The starting design was a 92-residue minibinder modelled against the pyrroloquinoline quinone biosynthesis protein PqqD from Calotrichaceae. Its second and third helices lay against the target's strands and an adjoining loop, while a long binder loop ran along a strand edge and reached a target helix.

Target sequence: MFNSMINHNCPRLVKGARLFWDDVRQQKFLLFPEGALVLNNTSWDILQLCDGRHTVTDIVGILSAEYSHPNIEPDVLKLLNKITERGFLYYDPSSI

Starting binder sequence: NRARVEAFIEAVRELARARGIDDEEFERAADDFRRAIRKAEDEGDRELQKQQAGIFLFEALGLSDEEDPDFREFGRGLASLLRRLLRLLGLA

Backbone model:
């Protein structure tokens, strides 16, 4: 029930948080005013789609196809929950 | 400018030495910072300049607030120190 409602919402990075590829350090970051997260490749790919225009279902479908992996939904949901808990994501209702 | 960048690096060096950070390890982080902040300055990106300073401070002090398989967080607990040190760069 709770997960079903989330799957129709569109995650969005909060104002002030942004993705940054640091070619000097060869690292993928989520940057925010007083800190940073060093991201692995999967987390980076998920967060690039968190623009308020992709539902969670969309994100799962896009990355499942890209990775040729039929069961990435738990990994996507787990990451989205972690980043939301840290205050860097929020959810918009799906809009057409 | 370069003089401000070197003053900032020296302030962080004192902190790193107090924490027992190896000088060679520190110099690698400082060299990365010099290149990264120059690029941010050339692009006129003031927020990125602040963020590069923060990344360097956290990296040079060897501090991570949390372990997670999906990401590693820098910066928790050091926000007030960073704000004070940013004055050396003219960014606060």

That acidic binder loop faced the target's Lys82 and Arg86, and binder helix 4 made a salt bridge to target Glu34. Below, residues belong to the binder unless assigned to the target. All structures and effects on binding were computed, and none was measured.

The first variant combined Asp45 to Ala, Phe58 to Ile and Pro69 to Thr, and its predicted effect on binding was strongly unfavorable. Loop residues Asp45 and Pro69 had made a salt bridge to target Arg18 and a backbone hydrogen bond to target Asn40, respectively, while Phe58 in helix 3 grazed the target's Glu34 and Gly35. No reliable pose emerged, and the blame could not be divided.

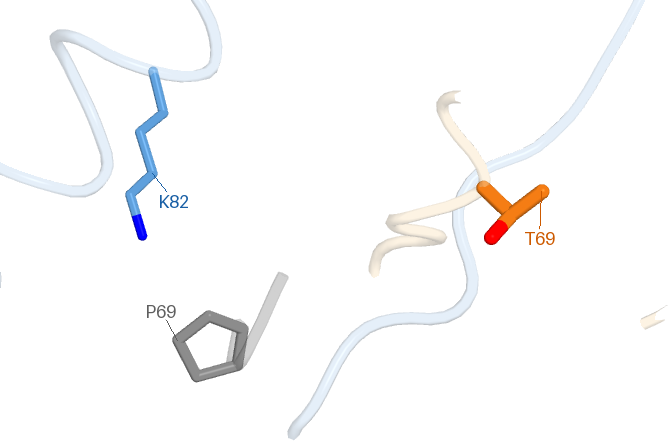
Pro69 to Thr on the earlier pose near target Lys82, with the old side chain gray, the new one orange and the target's residues blue. Only one of the repeated predictions is pictured each time, with dashes for its possible hydrogen bonds; the text follows the consensus of the predictions, so the two can differ.

Changing Gln51 to Asp in helix 3 boosted predicted binding. A hydrogen bond to target Arg18 became a salt bridge, and packing on target Leu31 survived, so a negative charge probably suited this spot. The pose also shifted: Ile55 gained target Phe20, Phe58 settled against the target's Phe32 and Glu34, and Glu59 and Glu66 lost their salt bridges. This became the working design.

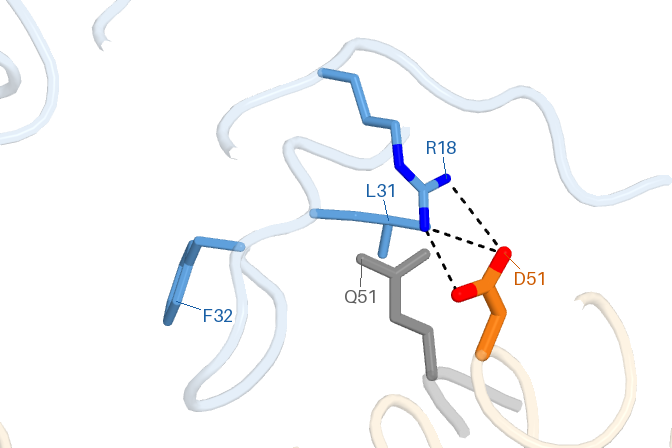
Gln51 to Asp beside the target's Arg18, Leu31 and Phe32.

Grafting Gly75 to Arg onto the working design improved its modelled grip. The glycine in helix 4 had only brushed target Glu34, whereas arginine formed a salt bridge with it and lay against the target's Phe32 and Phe88. A long side chain with a positive tip plausibly suited an acid flanked by aromatic rings. Arg75 was carried forward.

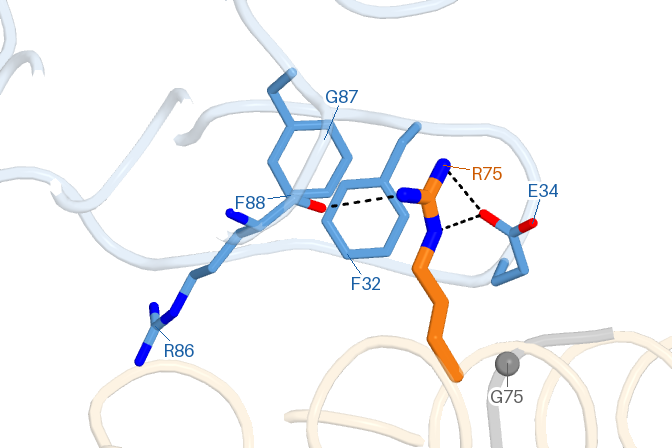
Gly75 to Arg among the target's Phe32, Glu34, Arg86 and Phe88.

For Glu66 to Ile, in the long loop, the computed effect was essentially nil. Isoleucine kept the backbone hydrogen bond to target Arg86 and added packing on the target's Lys82 and Ile83. However, Arg72 lost a hydrogen bond to the backbone of target Thr84 and Arg75 came off target Phe32, which may have cancelled the gain. The change was not adopted.

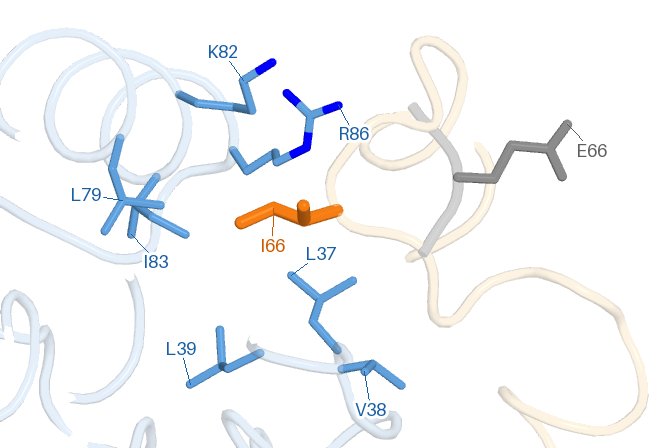
Glu66 to Ile, with the old binder overlaid on the new pose, near the target's Lys82, Ile83 and Arg86.

Together, Ala36 to Gln, Phe58 to Ile and Ser64 to Arg sharply reduced predicted binding, leaving no trustworthy pose. Ala36 in helix 2 had rested on target Val24, Phe58 had covered the target's Phe32, Glu34 and Gly35, and loop residue Ser64 had paired backbones with target Val38. Either crowding at the two small positions or loss of the ring could have been responsible.

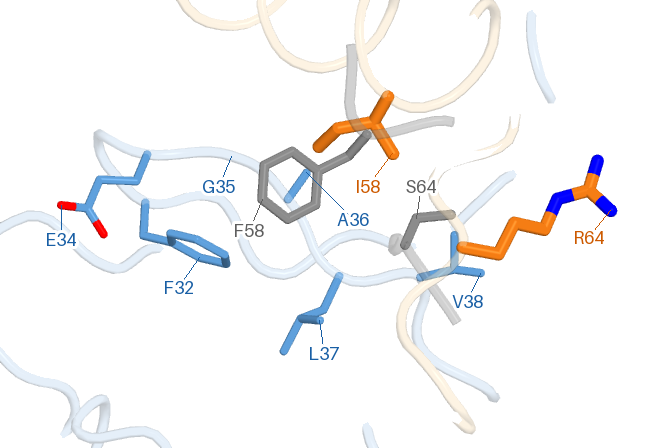
Phe58 to Ile and Ser64 to Arg along the target's Phe32, Glu34, Gly35 and Val38.

Putting Glu67 to Asp into the working design loosened its predicted grip. Glutamate had reached from the loop to both Lys82 and Arg86 on the target, but aspartate, one carbon shorter, held neither in this setting. Ser64 also lost its backbone bond to target Val38, and new contacts with the target's Leu37 and Arg25 apparently did not compensate.

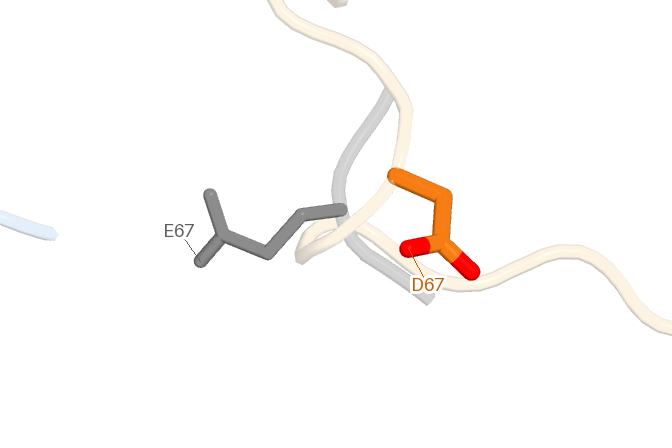
Glu67 to Asp, with the old binder overlaid on the new pose.

The next variant combined Glu66 to Ile, Glu67 to Asp and Asp68 to Ile, and the predicted effect was favorable. Ile66 kept its backbone bond to target Arg86 and added packing on target Ile83, while Asp67 retained only the salt bridge to target Lys82. Where Asp68 had hardly met target Arg86, Ile68 bonded to it through the backbone.

Individually, the first two changes had been neutral and harmful, so the benefit seemed to depend on the third or on the combination. Perhaps shedding two acids let the loop sit better against the partly hydrophobic target helix. All three entered the working design.

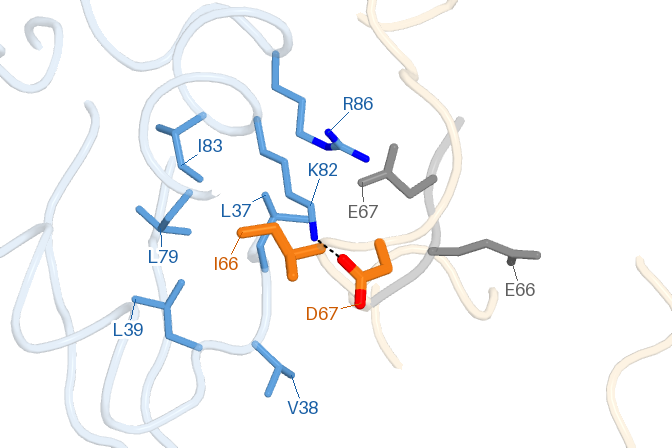
Glu66 to Ile and Glu67 to Asp, with the old binder overlaid on the new pose, by the target's Lys82, Ile83 and Arg86.

In this binder, Ile55 to Tyr greatly reduced predicted binding. From helix 3, isoleucine had nestled among the target's Phe20, Arg25, Phe29, Leu31 and Ala36. The variant could not be placed with confidence, most likely because this largely hydrophobic site had no room for a long ring with a polar tip.

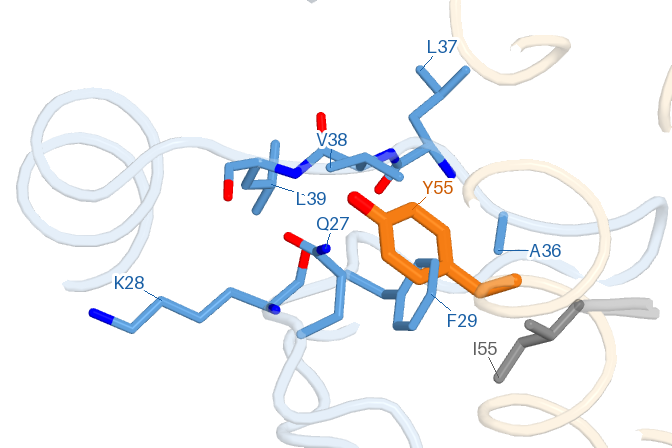
Ile55 to Tyr on the earlier pose, near the target's Phe29, Ala36 and Val38.

Adding Asp51 to Asn, Ile66 to Glu and Arg75 to Gly to the working design badly weakened its modelled hold, and no dependable pose remained. The changes removed the charges that had paired with the target's Arg18 and Glu34, along with the hydrophobic side chain on target Ile83. This variant could not separate those losses.

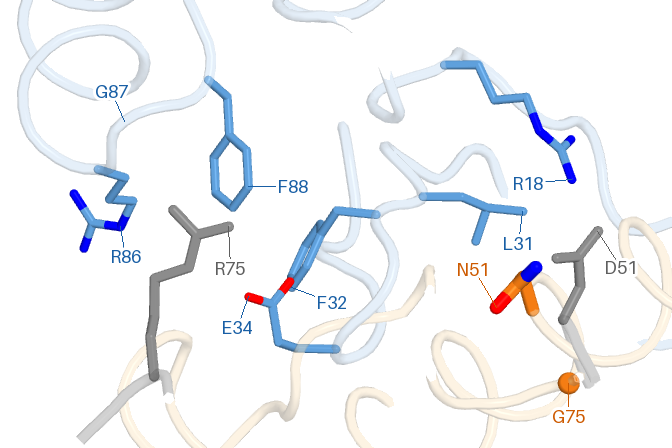
Arg75 to Gly and Asp51 to Asn on the earlier pose, with the target's Arg18, Leu31, Glu34 and Phe88.

The computed effect of Asp51 to Gln, Ser64 to Thr and Ile68 to Asp was unfavorable. The salt bridge to target Arg18 reverted to a hydrogen bond, and position 68 lost its backbone bond to target Arg86. Thr64 kept the backbone pairing with target Val38 and added packing there, and Ile66 gained contacts too. The changes at 51 and 68 were therefore the likelier causes, though neither was isolated.

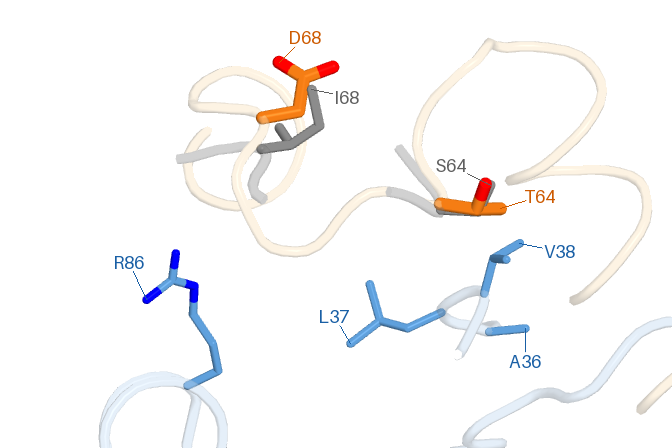
Ser64 to Thr and Ile68 to Asp beside the target's Leu37, Val38 and Arg86.

Combining Phe56 to Met, Arg75 to Thr and Leu78 to Gln cut predicted binding severely, with no credible pose. Phe56 in helix 3 and Leu78 in helix 4 had only skimmed the target's Arg25 and Glu34, respectively. Arg75 had paired with target Glu34, bonded to the backbone of target Arg86 and leaned on target Phe88. Its loss was the obvious suspect, but the other changes might have disturbed the binder's own packing.

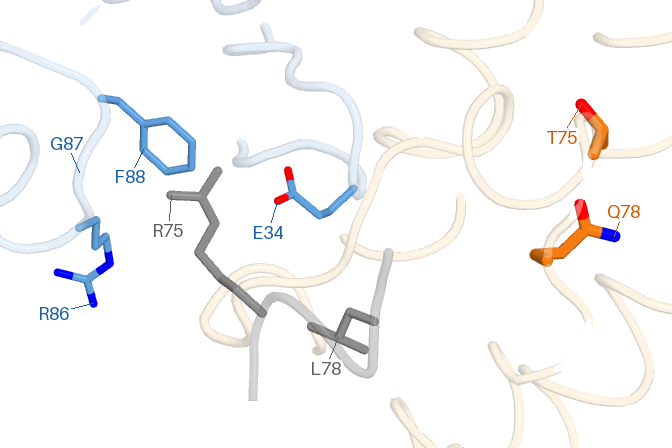
Arg75 to Thr and Leu78 to Gln on the earlier pose, near the target's Glu34, Arg86 and Phe88.

Grafting Ala79 to Tyr onto the working design left its predicted grip about the same. Alanine in helix 4 had scarcely reached target Glu34, while tyrosine lay across the target's Pro33 and Glu34. Arg72, meanwhile, lost its packing on target Glu85. There seemed to be room for a ring but little reward, and Ala79 stayed.

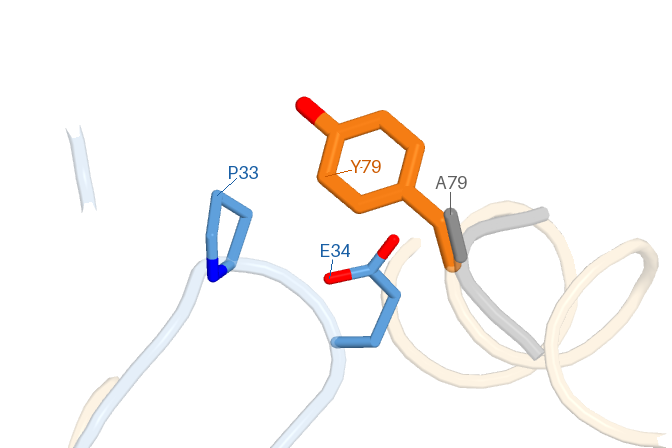
Ala79 to Tyr next to the target's Pro33 and Glu34.

For Phe58 to His, the predicted effect was unfavorable. Histidine hydrogen-bonded to the backbone of target Glu34 and stayed on target Gly35, but gave up packing on the target's Phe32 and Glu34. Phe71 also came away from the target's Phe32 and Phe88. A new polar bond was apparently a poor trade for this aromatic cluster.

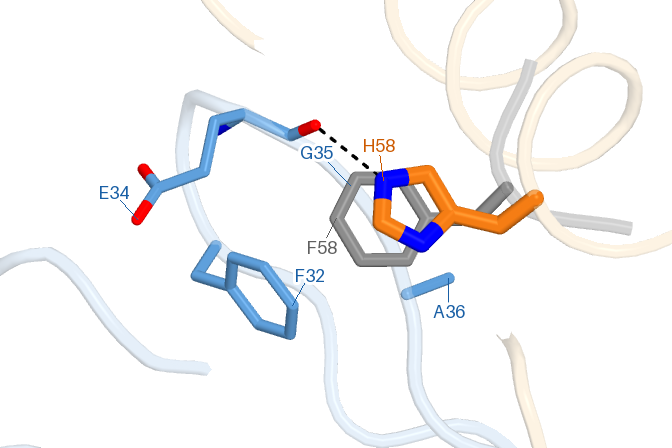
Phe58 to His with the target's Phe32, Glu34, Gly35 and Ala36.

In helix 2, Phe33 to Tyr drastically reduced computed binding and left the pose uncertain. Phenylalanine had made only glancing contact with target Arg25, so the interface contacts did not explain the result. The added hydroxyl may have upset packing within the binder.

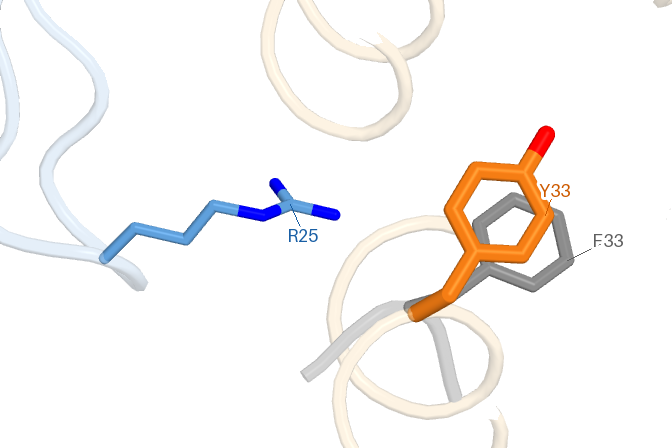
Phe33 to Tyr on the earlier pose, near target Arg25.

Introducing Leu82 to Glu in helix 4 loosened the working design's modelled grip. Leucine had sat at the fringe of the target's Pro33 and Glu34, while glutamate pressed against that same Glu34. Bringing two negative charges together probably accounted for the penalty.

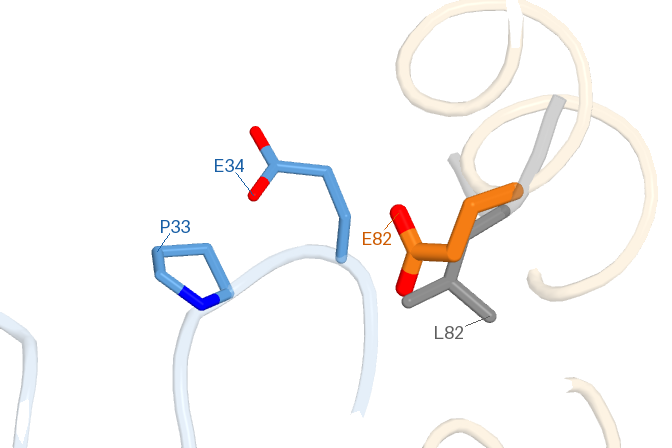
Leu82 to Glu beside the target's Pro33 and Glu34.

The predicted effect of Leu57 to Asn, Phe58 to Trp and Ala79 to Arg was strongly unfavorable, and no reliable pose was found. Leu57 had no lasting target contact but may have supported helix 3, and Ala79 had merely grazed target Glu34. Tryptophan might have been too bulky for the place Phe58 held on the target's Phe32, Glu34 and Gly35, though no single cause could be assigned.

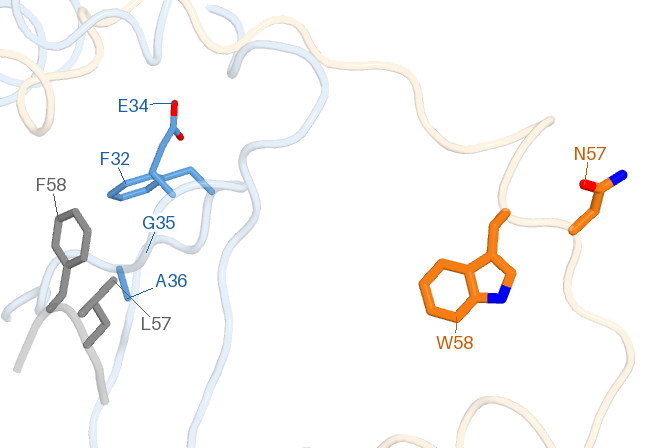
Phe58 to Trp and Leu57 to Asn on the earlier pose, by the target's Phe32, Glu34 and Gly35.

On its own, reverting Ile66 to Glu greatly reduced predicted binding and gave no convincing pose. It put a charge where isoleucine had packed on target Ile83. The two residues had been about equivalent beside Glu67 and Asp68, so the loop carrying Asp67 and Ile68 appeared to depend on a hydrophobic anchor that the earlier loop could do without.

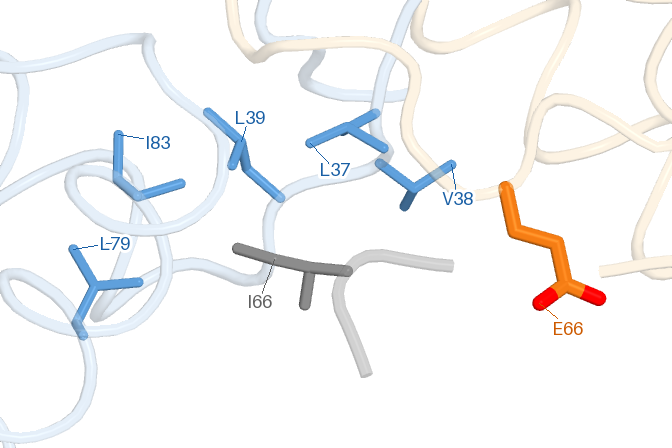
Ile66 to Glu on the earlier pose, among the target's Leu37, Leu39, Leu79 and Ile83.

Making the change Ile68 to Phe left the working design's expected grip roughly unchanged. Both residues bonded to target Arg86 through their own backbone, which plausibly explained why one hydrophobic side chain could stand in for the other. Ile68 was retained.

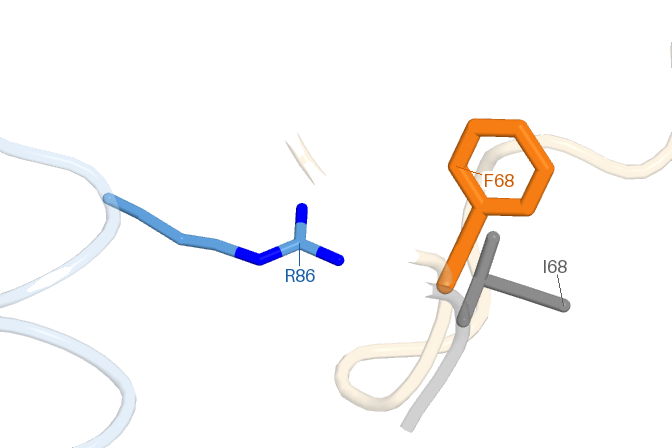
Ile68 to Phe next to target Arg86.

The computed effect of Glu59 to Gly in helix 3 was negligible. Glutamate's packing on target Phe29 disappeared, as did that of Phe71 on the target's Phe32 and Phe88 and of Arg72 on target Glu85. The contacts did not explain this tolerance, but it suggested that the similar Phe71 losses had not been the main problem with His58. Glu59 stayed.

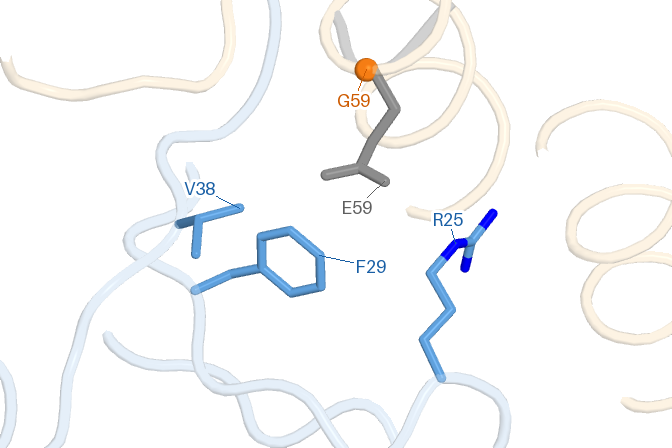
Glu59 to Gly near the target's Arg25, Phe29 and Val38.

The best design overall carried Gln51 to Asp, Glu66 to Ile, Glu67 to Asp, Asp68 to Ile and Gly75 to Arg. It had a confidently modelled interface and was predicted to bind far better than the start.

Final binder sequence: NRARVEAFIEAVRELARARGIDDEEFERAADDFRRAIRKAEDEGDRELQKDQAGIFLFEALGLSDIDIPDFREFRRGLASLLRRLLRLLGLA

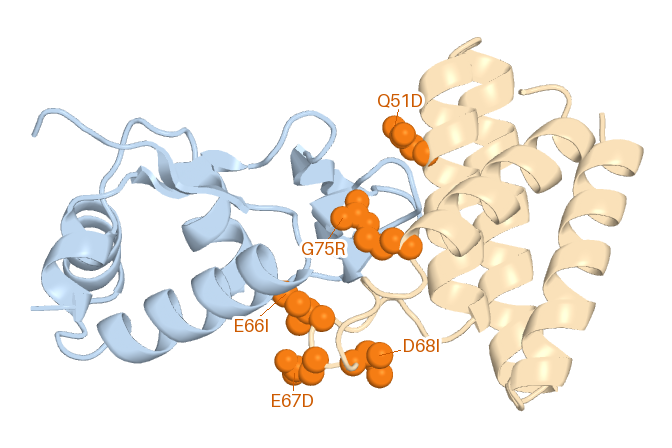
The whole final complex, with the target pale blue, the binder pale orange and the side chains that differ from the start as orange spheres.

For this target, the predictions favored matched charges around closely fitted hydrophobic contacts. That meant an acid at binder position 51 for target Arg18, and an arginine at 75 for the target's Glu34 and Phe88. They also favored a compact hydrophobic residue at 55 against the target's Phe20, Phe29 and Leu31, and phenylalanine at 58 beside target Phe32. The loop did best as a unit, with Ser64 pairing backbones with target Val38, Ile66 on target Ile83, Asp67 facing target Lys82 and a hydrophobic residue at 68.

Positions 59 and 79 each tolerated the one change tried there alone. The predictions argued against tyrosine at 33 or 55, histidine at 58, an acid at 82 beside target Glu34, and assuming that a loop change would behave the same once its neighbors had changed.